# A nanobody against the strand and helix face of HicB

The surface this nanobody covers on HicB, a Mycobacteriaceae protein annotated as a pilus assembly protein, consists of an exposed strand, a neighbouring helix and the loops around them.

Target sequence: MPADSVLRMAENYTYRVQWSSSLNRYTAHCLEINGLLATAPTAQEALALAEKEVDKYLRENEEVFASEPPKALTEHNFSGRFMVRTSRALHAKLMTEATEQRVSFNQWVVQKLADQKPSLDW

Starting nanobody: DVQLVESGGGLVQPGGSLRLSCAASGFTISDYFMSWFRQAPGKEREFIGAIVGDGGNTYYAVSEKGRFTISRDNSKNTLYLQMNSLRPEDTAVYYCAANKREVFYLGGYGYDYWGQGTLVTVSS

Residues are numbered sequentially along each chain, not by an antibody scheme. The binder's CDR3 runs along target residues G35 to T39, pairing backbone with backbone, and reaches the helix bearing L49, E53 and E60. Its CDR2 lies by target S22 and L23.

All structures and outcomes here are computed predictions, untested by experiment. Each step mutates the parent, meaning the best design so far, and is compared with it.

## CDR3 and its neighbours along the strand and helix

Step 1. Binder Y59 in CDR2 rests against target L23 and L37, while Y105 in CDR3 contacts target L36 and hydrogen-bonds to E53. What does Y59R+Y105N do?

Prediction: The modelled interaction gets weaker, and the starting design remains the parent. The variant cannot be placed reliably on the target. Losing aromatic surface is a plausible cause, but either mutation could be responsible.

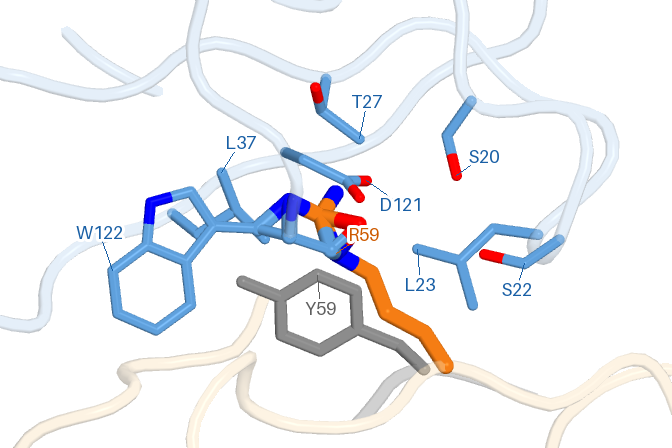
Y59R near target L23, L37 and W122, with the old side chain in gray, the new one in orange and target residues in blue. Only one of the repeated predictions is pictured each time, with dashes for its possible hydrogen bonds; the discussion ignores those that don't recur across predictions.

Step 2. Binder Y105 lies against target L36 and E53, and L106 touches target G35 and shares a backbone hydrogen bond with it. How does Y105W+L106K fare?

Prediction: It is predicted to bind far better and becomes the parent. W105 keeps L36 and the hydrogen bond to E53 while reaching target I33 and Y57. K106 preserves the G35 contacts, and binder Y109 gains a hydrogen bond to target N61. The larger indole probably fills the space between strand and helix better, though the two mutations are not separated.

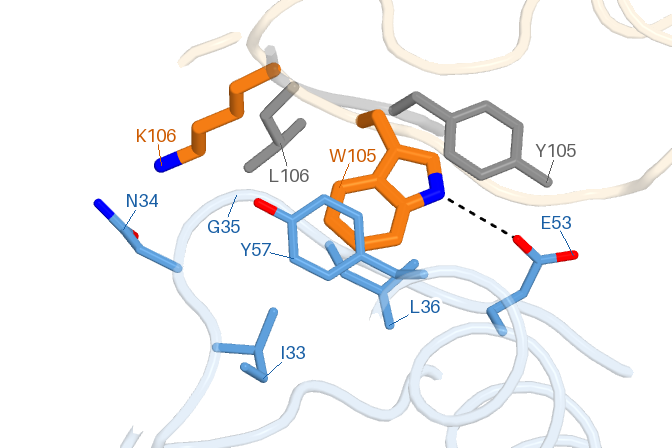
Y105W+L106K with target I33, G35, L36, E53 and Y57.

Step 3. Binder K106 holds target G35 through its backbone. Y109 leans on target Y57 and E60 and hydrogen-bonds to E60 and N61. What follows from K106N+Y109E?

Prediction: Predicted binding is reduced, so the parent stays. N106 retains G35, but E109 makes no lasting contact, and binder V103 and F104 lose target L36 and L23 respectively. Replacing a ring with a negative charge near E60 may account for the cost.

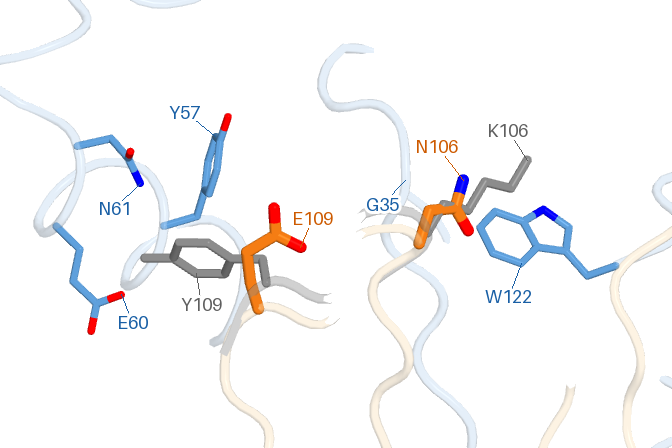
K106N+Y109E with target G35, Y57, E60 and N61.

Step 4. Binder R101 forms a salt bridge with target E53, close to the like-charged K56, and K106 sits at target G35. What is expected of R101L+K106N?

Prediction: The pair is predicted to be strongly deleterious and is dropped. L101 makes only a backbone hydrogen bond to target T39, and binder W105 loses its hydrogen bond to E53. N106 still holds G35, and binder N57 gains contact with target S22. The lost polar links to E53 are the likeliest explanation, although N106 may contribute.

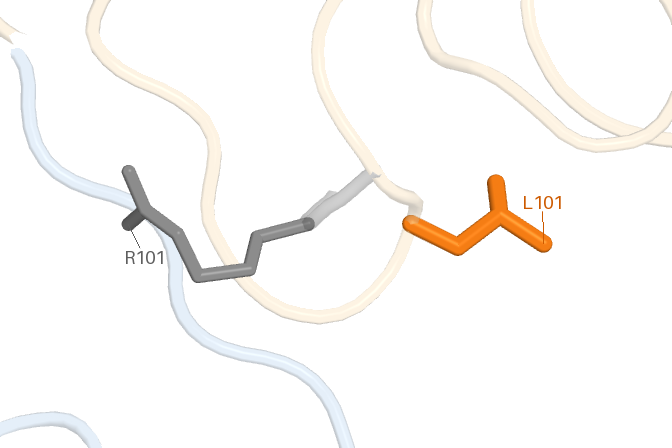
R101L, with the old binder laid onto the new pose and no target residue near enough to draw.

Step 5. Binder D54 in CDR2 only grazes target R25, whereas W105 contacts target I33, L36, Y57 and E53. What happens with D54W+W105N?

Prediction: The modelled interaction gets much weaker, and the parent is kept. No dependable binding arrangement emerges. Asparagine probably cannot cover the surface the indole does, but added bulk at position 54 could also interfere.

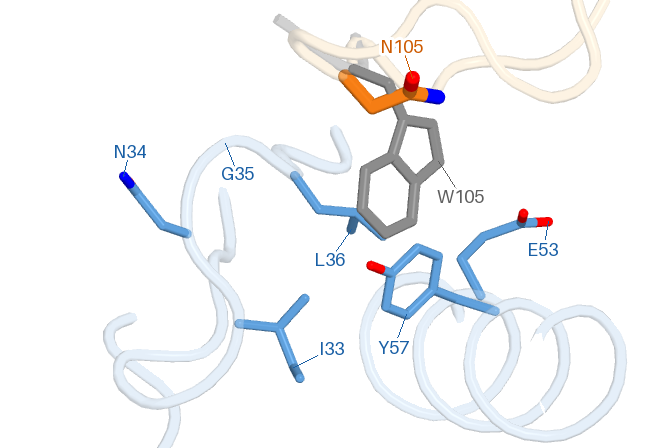
W105N beside target I33, L36, E53 and Y57.

Step 6. Binder V103 nestles among target L36, A38, L49 and E53, while K106 pairs with target G35. How does V103H+K106A compare?

Prediction: This variant is predicted to bind far worse and is set aside. Its position on the target is uncertain, so contacts cannot explain the result. Histidine may be too large and polar for valine's mostly nonpolar site, though the alanine's effect is unknown.

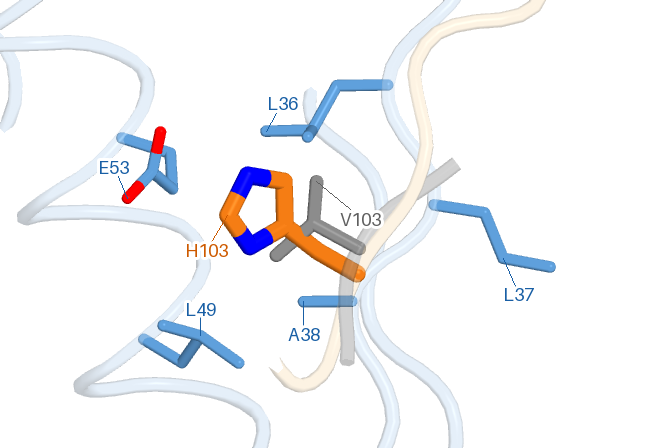
V103H among target L36, A38, L49 and E53.

Step 7. Binder W105 spans from target I33 and L36 to the helix, next to K106 on target G35. What does W105I+K106T bring?

Prediction: Predicted binding is greatly reduced, and neither mutation is kept. The complex has no well-defined geometry. Isoleucine is hydrophobic but lacks a flat ring and a hydrogen-bond donor, so nonpolar character alone may not suffice here. The threonine could share the blame.

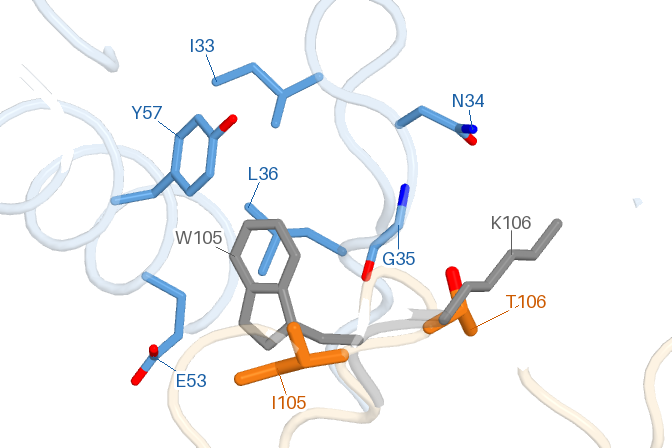
W105I+K106T with target I33, G35, L36, E53 and Y57.

## The strand pairing and the patch around target L23

Step 8. Binder E102 pairs with the backbone of target T39 and forms a salt bridge with R25. V103 sits between target L36, A38, L49 and E53. What is the effect of E102Y+V103Y?

Prediction: The change is predicted to be highly deleterious, leaving the parent in place. Y102 keeps the T39 bonds without the salt bridge, and Y103 touches the same residues as valine. However, binder F104 loses target L23, and W105 loses its hydrogen bond to E53, suggesting that the added bulk displaces the loop.

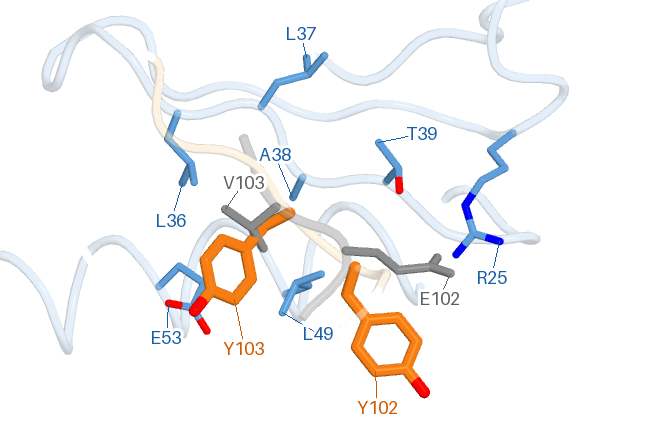
E102Y+V103Y with target R25, L36, A38, T39, L49 and E53.

Step 9. Binder F104 lies against target L23 and L37 and pairs with the backbone of L37. What does F104I do?

Prediction: The modelled interaction gets much stronger, and this variant becomes the parent. I104 keeps both the packing and the backbone bond with L37. It gives up L23, which binder V52 now touches, and Y109 loses its hydrogen bond to target N61. A compact, strand-favouring side chain may let the surfaces settle together, although the contacts alone hardly explain so large a gain.

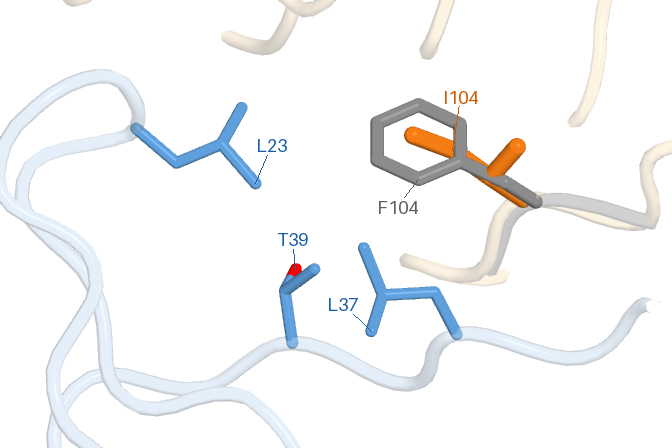
F104I beside target L23, L37 and T39.

Step 10. In this parent, binder Y59 contacts target L23, L37 and W122 and hydrogen-bonds to the W122 backbone. How does Y59R fare alone?

Prediction: Predicted binding is essentially unchanged, and the parent keeps Y59. R59 retains L23 and trades the other contacts for a salt bridge with target D121, apparently an even exchange. This points toward Y105N as the problem in step 1, though that parent was different.

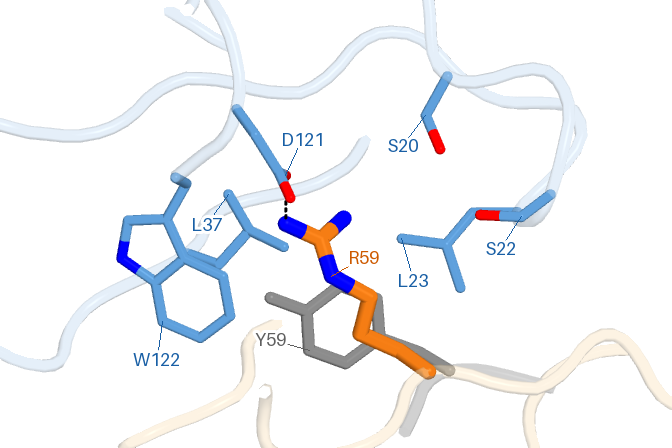
Y59R with target L23, L37, D121 and W122.

Step 11. Binder F33 in CDR1 rests on target T39, and I104 meets target L37 through both side chain and backbone. What comes of F33I+I104V?

Prediction: The variant is predicted to bind worse and is not carried forward. I33 has no stable contact, and V104 keeps only its backbone bond. Binder N57 gains contact with target S22, and Y109 regains its bond to N61. Trimming both side chains probably removes too much nonpolar packing, in unknown shares.

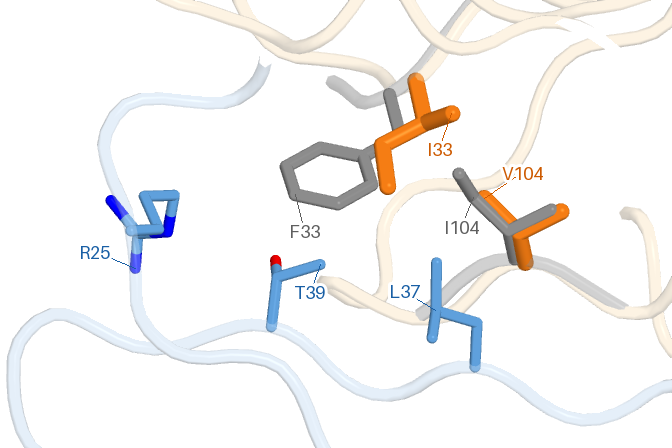
F33I+I104V with target R25, L37 and T39.

## The charged rim and the nonpolar groove beside it

Step 12. Binder R101 makes a salt bridge to target E53, with target K56 nearby. Does R101K matter?

Prediction: It is predicted to be neutral, so R101 stays. K101 lies against E53 and preserves the salt bridge, still close to K56, while binder Y109 gains a hydrogen bond to target N61. Positive charge seems to count for more here than the shape of the group carrying it.

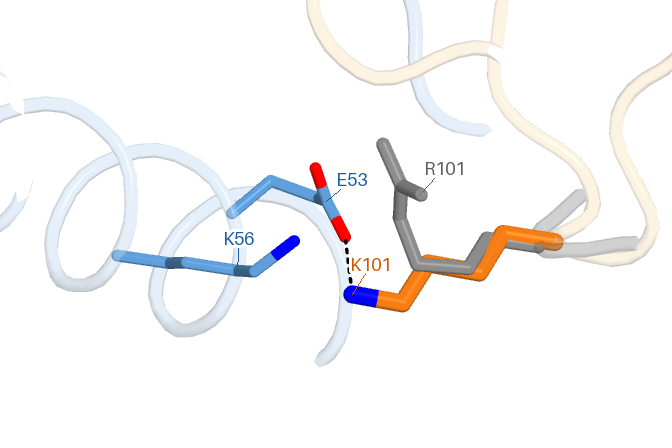
R101K beside target E53 and K56.

Step 13. Binder W105 contacts target I33, L36, E53 and Y57, while Y109 lies on target Y57 and hydrogen-bonds to E60. What does W105R+Y109K do on this acidic stretch?

Prediction: Predicted binding is sharply reduced, and the parent stands. R105 keeps L36 and forms a salt bridge with E60, but comes close to target K56. K109 only brushes E60, and binder V103 loses L36. Complementary charge apparently cannot replace the aromatic packing.

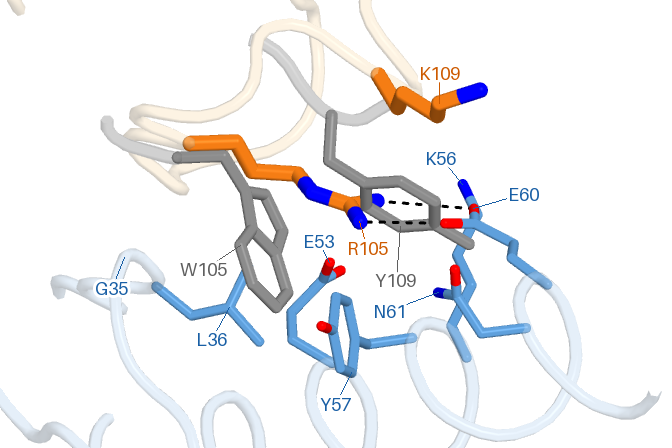
W105R+Y109K with target L36, E53, K56, Y57 and E60.

Step 14. The ring of binder W105 touches target I33, L36 and Y57 and hydrogen-bonds to E53. What is the result of W105N by itself?

Prediction: The modelled interaction gets far weaker, so W105 is retained. N105 merely skims target G35 and L36, and contact with target L23 shifts from binder V52 to I104. This single mutation isolates the importance of position 105, probably because a small amide leaves the groove between strand and helix unfilled.

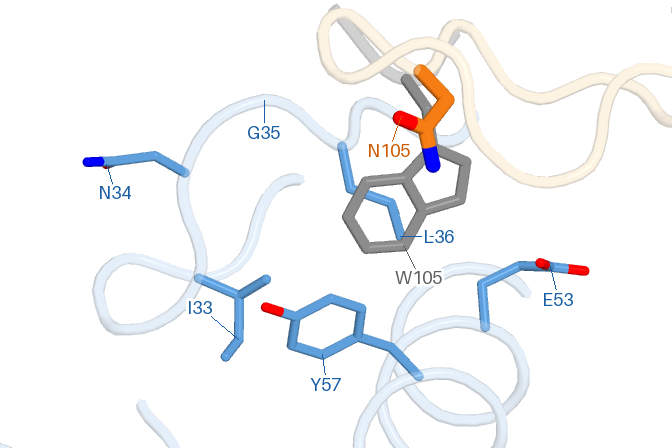
W105N with target I33, G35, L36, E53 and Y57.

Step 15. Binder E102 has a salt bridge to target R25 and backbone hydrogen bonds to T39. How does E102S compare?

Prediction: It is predicted to bind about equally well, and the parent is unchanged. S102 keeps the T39 bonds but loses the salt bridge. Binder F33 now touches R25, while V52 loses target L23. The salt bridge appears dispensable, which suggests that tyrosine bulk mattered more than lost charge in step 8.

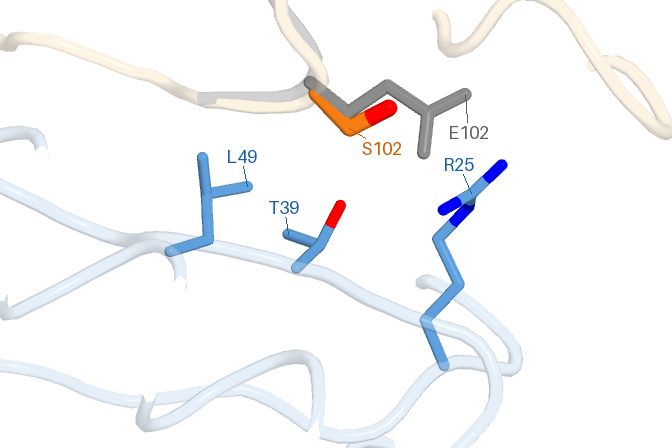
E102S near target R25, T39 and L49.

Step 16. Binder R101 pairs with target E53, and V103 fits among target L36, A38, L49 and E53. What happens with R101E+V103Q?

Prediction: The combination is predicted to be strongly deleterious and is not adopted. E101 touches L49 and forms a salt bridge with target K52, while Q103 retains only E53. Binder D54 and E102 add contacts with target R25 and T39 respectively, and V52 loses L23. The new contacts probably cannot repay the loss of valine's packing and the E53 salt bridge.

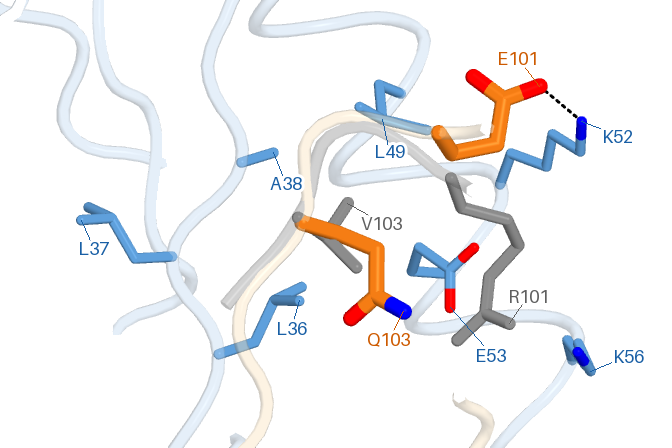
R101E+V103Q with target L36, A38, L49, K52 and E53.

## The whole interface

The best design overall is the variant from step 9, which carries F104I+Y105W+L106K and is predicted to bind far better than the start, with a confidently modelled interface.

Final nanobody: DVQLVESGGGLVQPGGSLRLSCAASGFTISDYFMSWFRQAPGKEREFIGAIVGDGGNTYYAVSEKGRFTISRDNSKNTLYLQMNSLRPEDTAVYYCAANKREVIWKGGYGYDYWGQGTLVTVSS

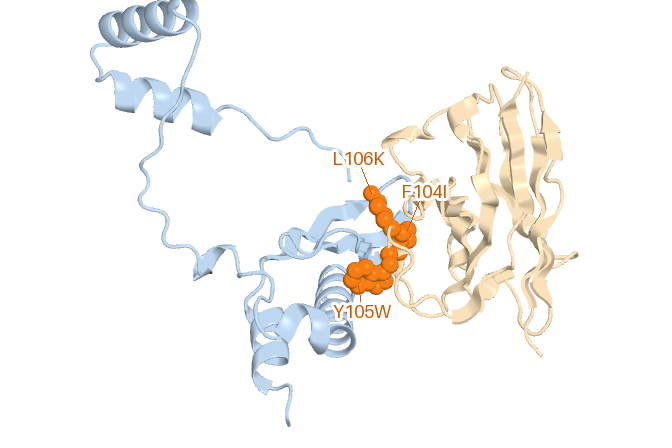
The final complex, with the target in pale blue, the binder in pale orange and side chains that differ from the start as orange spheres.

The predictions favor a CDR3 that pairs its backbone with target G35, L37 and T39 and carries closely fitting side chains. The clearest preferences are tryptophan at binder position 105, reaching from target I33 and L36 to the helix, and isoleucine over phenylalanine at 104.

Paired mutations suggest, less directly, a small nonpolar residue at 103, a positive charge at 101 facing target E53, and tyrosine at 109 against target Y57 and E60. Phenylalanine at 33 may also help. Lysine at 106 is retained, but its own contribution is never isolated. There is latitude for arginine at 59, lysine at 101 and serine at 102.

The predictions argue against removing the aromatic ring at 105, putting bulky or polar residues at 103, and giving up packing along the helix for new salt bridges.